# A nanobody against a mycobacterial ATP-binding protein

The nanobody covers a largely helical surface of an ATP-binding protein from Mycobacteriaceae, where hydrophobic side chains lie among acidic ones beside a long loop. All structures here are modeled, and every statement about binding is a prediction drawn from them, not a measurement.

Target sequence: MAQPDTPYVLNTTTGPETLNAIQQTLDHVWSAHDIPEMVRMYMDLAVGEIGANIIEHSGGGKPVHLRMEVRVLPESIQAIFTDDGRPSPIDLSEAEMPDGFSERGRGLAIAHRVLDELSYRRDSDGNHWTLVRSRAE

Starting nanobody: QVQLVESGGGLVQPGGSLRLSCAASGFAFRFSLMIWVRQAPGKGPEWIAYIYQGISRYRDDSTKGRFTISRDNAKNTLYLQMTSLKPEDTALYYCARFRLLFGRPDYRGPGTQVTVSS

The two are predicted to dock like this:
């Protein structure tokens, strides 16, 4: 049964409570769906990191309007951020979806991939971030 | 501005215990993945454990049996409880905020020295 797909939506102006609001929205998603603990943890972290980036950088020190939509799809979880701030300075072409810290080169490694997709684009409506992760552990 | 300051290191005999603390300020600590890393002189960094909310992971089982990571979000403090210390645990121990999306820390503290010697 389930309709896959009324999104969970947060619309807010960024401020000191925005990360709490983001987490509360995710908690509602987790309470309604049977998602493995590690998948929930990785989505919480990834969504929180993008949310923090928007809060810290997109307004140049001023609040911006932020919309977050979360959808639980048959095999994945999707989060989409839209904000009306300035373009993001993050260069995703240098970011890889890491396995974690590498131990072979004596670097630091975490063994699991965080997201299947992380993308950013900008258009006349502002900044758009798309995050997708498989729901399977 | 992000600040991380470690304390609790020192000289201890083999078999002893220490509790390291990492005081955090300038960021949303409770929503951050925090990690303990150690580095012996002349060697590369070696992660020990990380924690996000109530979920923790350890690099290997022997570390989990002797070391416990924890956090107190009301005090913005990260902890590493170390027991059954061995000379090979001698290192500079530091905490860091880990950016999971980029597979690396973005802020670390100066560290606290742990020396295990008879």
């Amino acid at each position: 049964m389930a309709q896959p797909d009324t999104p969970y939506v947060l619309n807010t102006t960024t401020g000191p409570e925005t990360l709490n609001a983001i987490q509360q929205t995710l908690d509602h998603v987790w309470s309604a769906h049977d998602i493995p603990e590690m998948v929930r943890m990785y989505m919480d972290l990834a969504v929180g990191e993008i949310g923090a980036n928007i809060i810290e950088h997109s307004g140049g020190g001023k609040p911006v309007h932020l919309r977050m939509e979360v959808r639980v799809l048959p095999e994945s979880i999707q989060a989409i951020f839209t904000d009306d701030g300035r373009p993001s300075p993050i260069d995703l072409s240098e970011a890889e979806m890491p396995d974690g810290f590498s131990e072979r080169g004596r670097g630091l490694a975490i063994a699991h991939r965080v997201l299947d997709e992380l993308s950013y684009r900008r258009d006349s409506d502002g900044n758009h971030w798309t995050l997708v992760r498989s729901r399977a552990e | 501005q992000v600040q991380l300051v470690e304390s609790g290191g020192g000289l201890v005999q083999p078999g002893g215990s220490l509790r390291l603390s990492c005081a955090a300020s300038g960021f949303a600590f409770r929503f951050s993945l925090m990690i303990w890393v150690r580095q012996a002189p002349g060697k590369g960094p070696e992660w020990i454990a990380y924690i996000y909310q109530g979920i923790s992971r350890y690099r290997d089982d022997s570390t989990k049996g002797r070391f416990t990571i924890s956090r107190d979000n009301a005090k913005n403090t990260l902890y590493l409880q170390m027991t059954s210390l061995k000379p090979e645990d001698t290192a500079l121990y530091y905490c860091a905020r880990f950016r999971l999306l980029f597979g690396r820390p973005d802020y670390r503290g100066p560290g606290t020295q742990v020396t295990v010697s008879s």

Numbering runs sequentially along each chain, not by an antibody scheme. Each trial is compared with the working design, the best variant so far.

## CDR2 and the target helices

The first trial, R to E at position 57, gives a large predicted gain. In CDR2, the arginine rests against target M38, whereas the glutamate contacts target A109 and hydrogen-bonds to its backbone. Binder Y50 also gains a hydrogen bond to the backbone of target I110. These two target residues begin a helix, where exposed amides probably suit a carboxylate. E57 joins the working design.

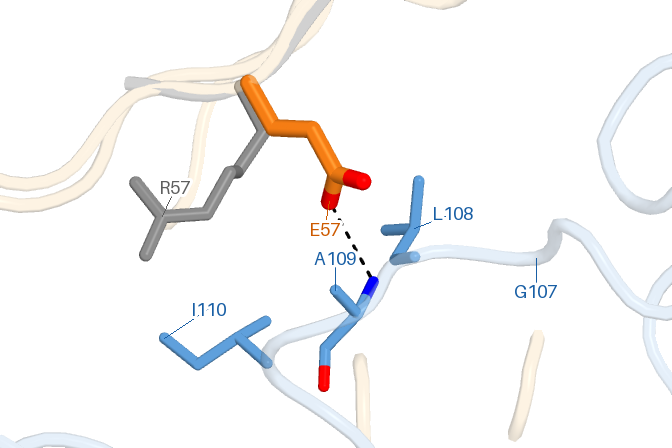
R to E at position 57 near target G107, L108, A109 and I110 (blue), with the old side chain (gray) overlaid on the pose of the new (orange). Only one of the repeated predictions is pictured each time, with dashes for its possible hydrogen bonds; some don't hold up in repeat predictions, and the text doesn't count them.

With Y to E at position 52, the nanobody is a much poorer predicted binder. The tyrosine lies against target M41 and L45 and hydrogen-bonds to the L45 backbone. Glutamate keeps only a contact with L45, and the pose shifts. Losing the ring while placing negative charge near target D44 is a plausible cause.

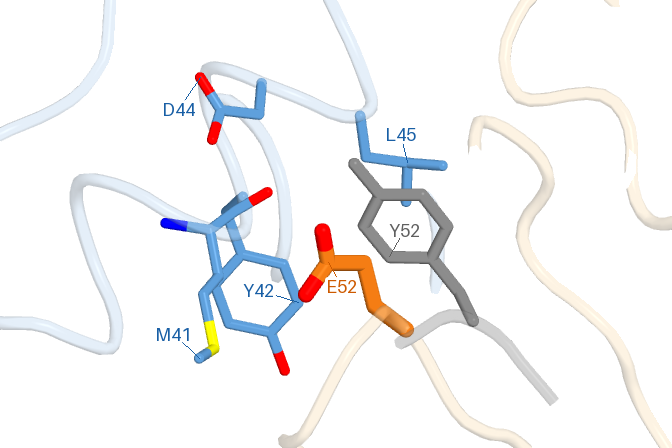
Y to E at position 52, with target M41, Y42, D44 and L45.

## CDR3 and CDR2 across the site

G to P at position 103 is expected to reduce affinity. This CDR3 glycine grazes target E96, M97 and P98, while proline brushes target G105. The nanobody shifts, and its I35 and V37 lose target F101. With so little direct contact, the cost may come from restricting the loop's backbone.

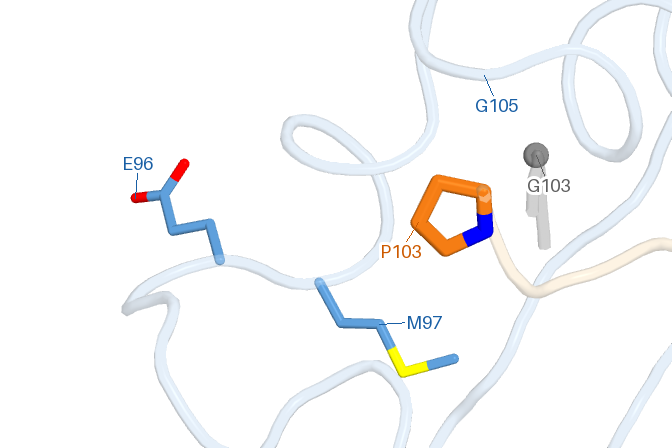
G to P at position 103, with target E96, M97 and G105.

Combining Y to Q at position 52 with L to K at position 100 brings a large predicted loss. Binder L100 normally sits among target L108, I110, A111 and V114, and the variant cannot be placed reliably. Lysine probably fits that nonpolar patch badly, but the missing tyrosine could matter as much.

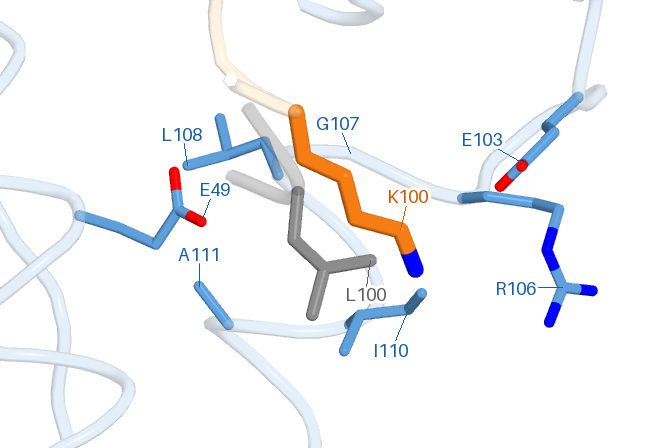
L to K at position 100, with target residues including E49, L108, I110 and A111.

Q to K at position 53 with P to I at position 105 is predicted to be beneficial. Lysine keeps the glutamine's contact with target M41 and adds a salt bridge to target D44. At position 105, the proline's contact with target F101 goes unreplaced. The charge pair is an appealing explanation, though neither mutation is tested alone. Both are carried forward.

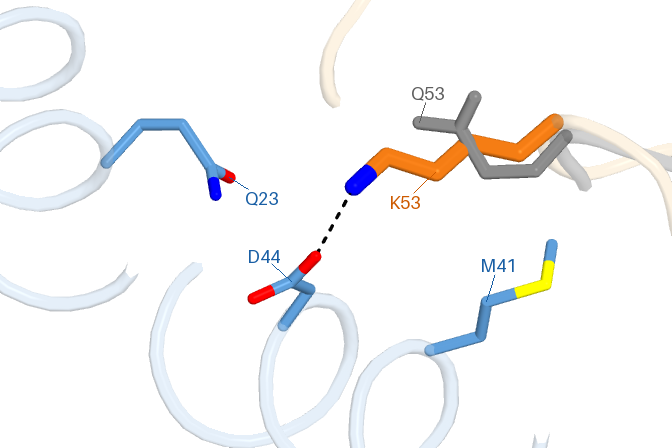
Q to K at position 53, with target Q23, M41 and D44.

## The long loop and the hydrophobic pocket

I to P at position 35 is predicted to be strongly deleterious. The isoleucine touches F101 in the target's long loop, while proline finds no lasting partner. The pose moves, and binder L101 loses target A46 and L115. Lacking an amide hydrogen, proline may disturb the nanobody strand here.

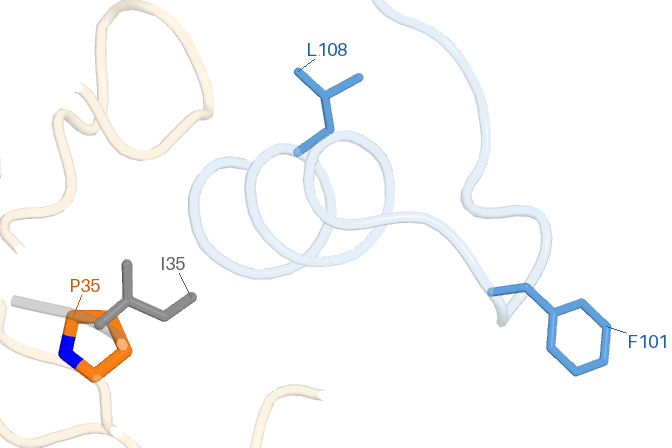
I to P at position 35, with target F101 and L108.

The next trial pairs F to Y at position 98 with L to K at position 101, for a large predicted loss. Binder F98 normally meets target L108, and binder L101 fills a pocket formed by target A46, E49, I50, L115 and L118. No dependable binding mode emerges for the variant. Burying a lysine seems the harsher change, even beside E49, but the added hydroxyl may contribute.

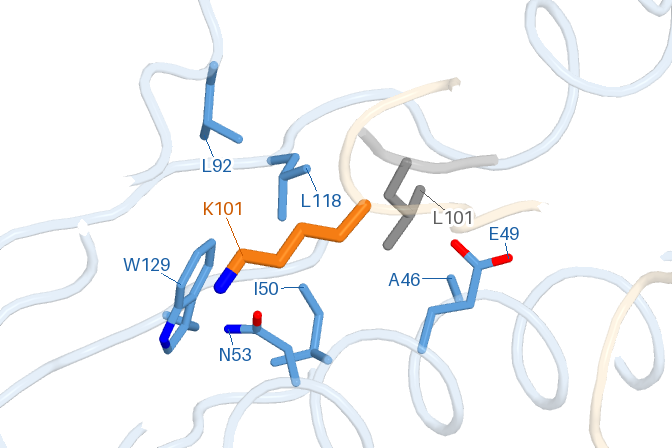
L to K at position 101, overlaid on the earlier pose, with target residues including A46, E49, I50 and L118.

Y to I at position 52 plus L to M at position 101 makes a much poorer predicted binder. Isoleucine still touches target L45 but loses the hydrogen bond there, along with the contact with target D44. Methionine gives up target A46 and L115 and the backbone hydrogen bond to target E49. Either loosened site could account for the result.

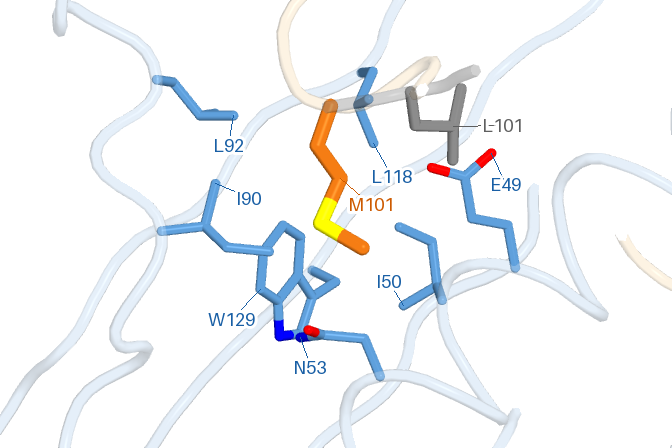
L to M at position 101, with target residues including E49, I50 and L118.

## The rim and the neighboring helix face

R to Y at position 30 is a predicted loss. The CDR1 arginine hydrogen-bonds to target N20, whereas tyrosine makes no persistent contact. A long, flexible donor presumably reaches this polar edge more easily than a ring does.

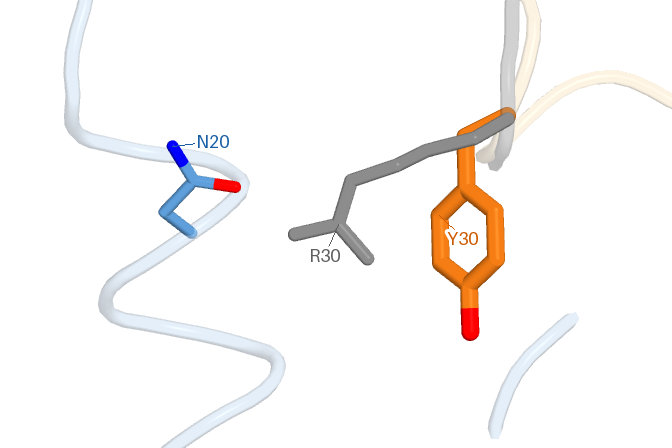
R to Y at position 30, with target N20.

Together, I to V at position 55 and R to N at position 97 are expected to reduce affinity. The isoleucine spans target M38, M41, Y42 and I110, but valine reaches only M41. Asparagine drops the arginine's salt bridge to target E56. Both replacements appear too short, though their effects cannot be separated.

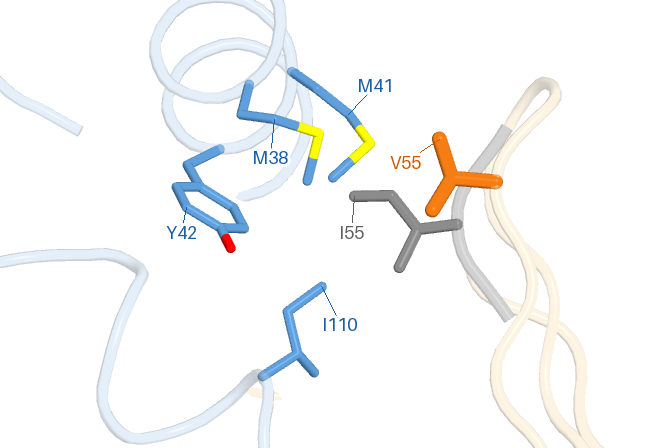
I to V at position 55, with target M38, M41, Y42 and I110.

Y to F at position 52 is predicted to be neutral. Phenylalanine stays against target D44 and L45 but cannot hydrogen-bond to the L45 backbone. Set beside the glutamate trial, this suggests that the ring matters more than its hydroxyl. The working design keeps tyrosine.

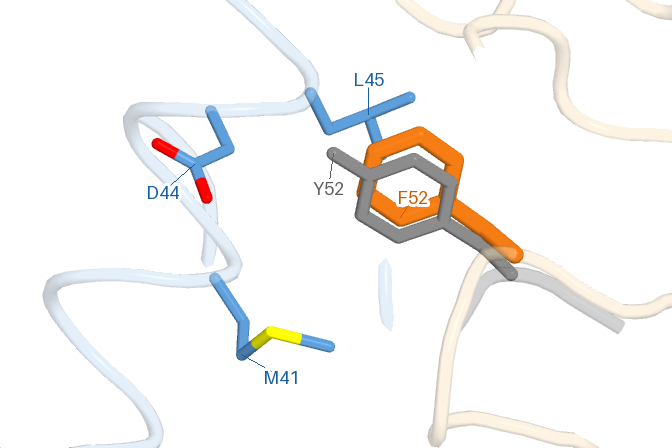
Y to F at position 52, with target M41, D44 and L45.

F to G at position 31 with L to F at position 101 yields a poorer predicted binder. Glycine abandons the ring's contacts with target L19, N20 and Q23, and binder R30 loses its hydrogen bond. In the pocket, the new phenylalanine keeps the backbone bond to target E49 and reaches target V114, but loses target I50. This trial alone cannot assign the cost.

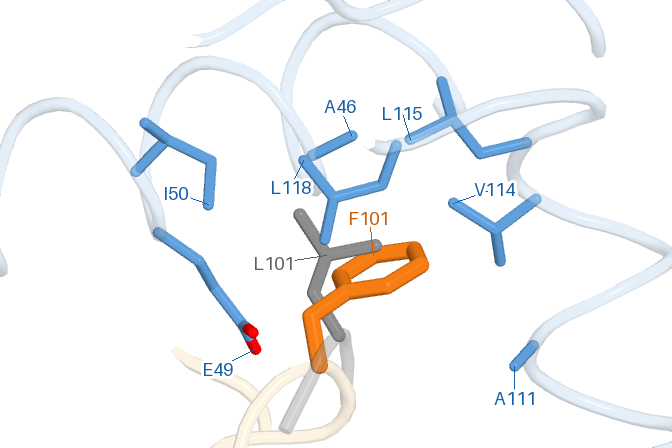
L to F at position 101, with target residues including A46, I50, V114 and L118.

A large predicted loss follows from L to Y at position 33 with G to A at position 103. Tyrosine touches target L45 as leucine does, and alanine, like glycine, only skims the target loop. Binder Y52 loses target D44 and binder F102 loses target N53, but these modest changes do not explain the size of the effect.

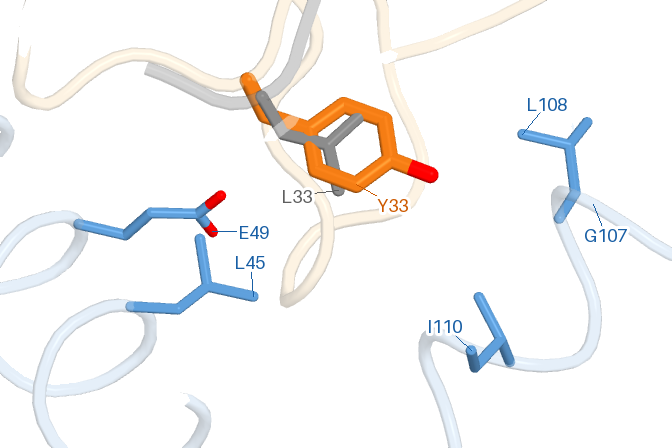
L to Y at position 33, with target L45, E49, G107, L108 and I110.

K to Q at position 53 alongside E to P at position 57 is predicted to be deleterious. Glutamine trades the salt bridge with target D44 for a hydrogen bond to target Q23. Proline lies against target M38 and M41 and lacks the glutamate's bond to the backbone of target A109. The pose shifts, consistent with one or both charged residues helping to position CDR2.

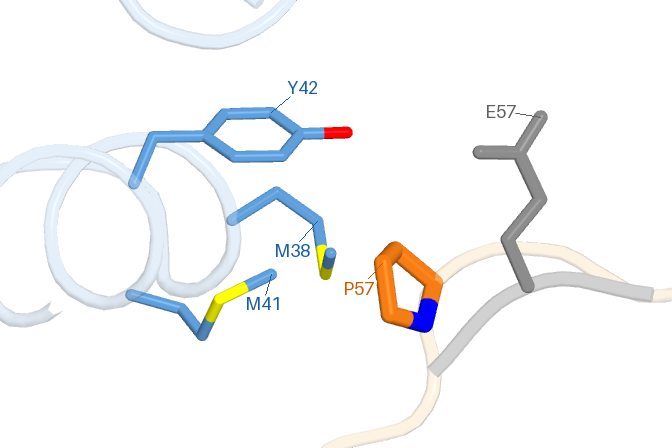
E to P at position 57, with the old binder overlaid on the new pose beside target M38, M41 and Y42.

## The CDR3 tip and the CDR1 edge

L to V at position 100 with I to M at position 105 is expected to enhance affinity. Valine lets go of target L108 but retains target I110, A111 and V114 and the backbone bond to E49. Neither residue at position 105 has a stable target partner. Elsewhere, binder L33 gains target I110, binder I35 gains target L108, and binder R59 forms a backbone hydrogen bond with target R106. The smaller valine may let its neighbors settle closer, although methionine could act indirectly. Both mutations enter the working design.

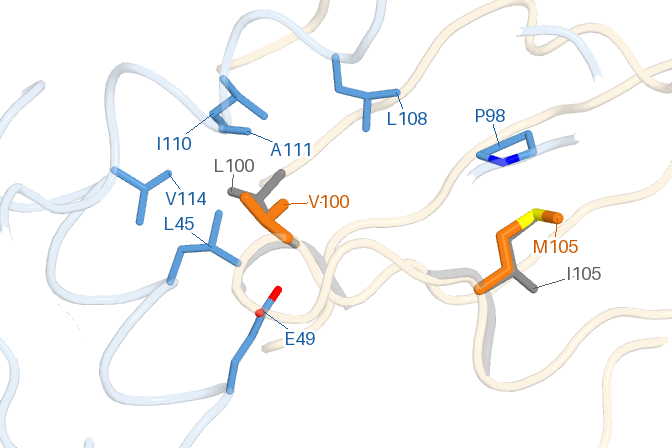
L to V at position 100 and I to M at position 105, with target residues including E49, P98, L108, I110 and V114.

Y to H at position 52 with L to F at position 101 gives a predicted loss. Histidine holds on to target L45 but loses target D44 and the hydrogen bond. Phenylalanine adds target M97, A111 and V114 while again missing I50, and binder L33 and I35 lose contacts. The bulkier ring may crowd the pocket, though histidine could share the cost.

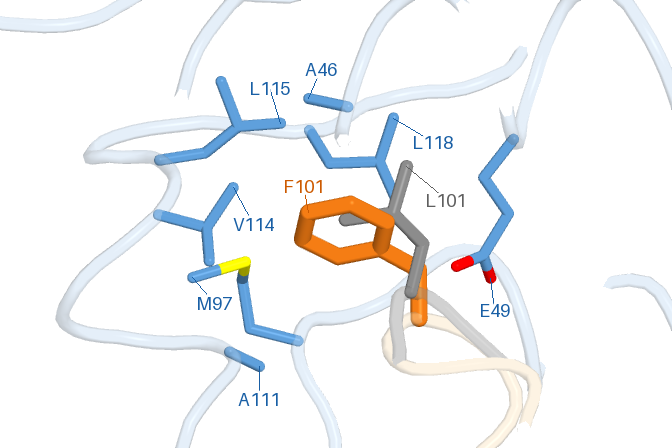
L to F at position 101, with target residues including A46, M97, A111 and V114.

On its own, F to G at position 31 leaves predicted binding about the same. The contacts with target L19, N20 and Q23 disappear, as does the hydrogen bond from binder R30, while binder Y52 gains one to the backbone of target M41, perhaps in compensation. This points to phenylalanine at position 101 as the likelier liability when the two were paired, although the background has since changed. The working design keeps F31.

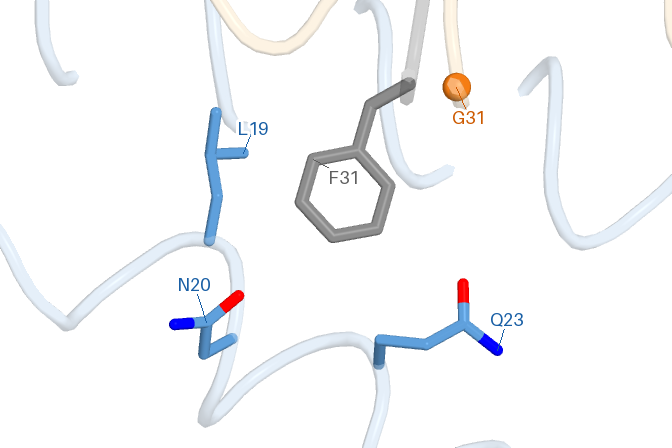
F to G at position 31, with target L19, N20 and Q23.

## The whole interface

The best design overall differs from the start by K53, E57, V100 and M105, and is a much better predicted binder.

Final nanobody: QVQLVESGGGLVQPGGSLRLSCAASGFAFRFSLMIWVRQAPGKGPEWIAYIYKGISEYRDDSTKGRFTISRDNAKNTLYLQMTSLKPEDTALYYCARFRVLFGRMDYRGPGTQVTVSS

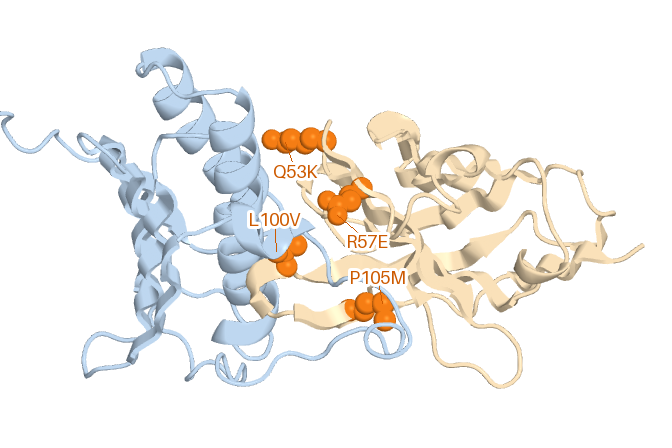
The final complex, with the target pale blue, the binder pale orange and the side chains that differ from the start as orange spheres.

Against this target, the predictions favor an aliphatic CDR3 tip whose backbone bonds to target E49: valine at position 100 beside target I110 and V114, and leucine at 101 in the pocket by target I50 and L118. In CDR2 they favor tyrosine or phenylalanine at 52 over target L45 and, most clearly, glutamate at 57 by target A109, where it also pairs with target R113 in the final model. Arginine at 30 suits target N20. Paired mutations give less direct support for lysine at 53 and arginine at 97, facing target D44 and E56, and for isoleucine at 55. The ring at 31 appears dispensable.

The predictions disfavor glutamate at 52 and proline at 35 or 103. With less certainty, they also argue against lysine at 100 or 101, and against bulky rings at 33 or 101.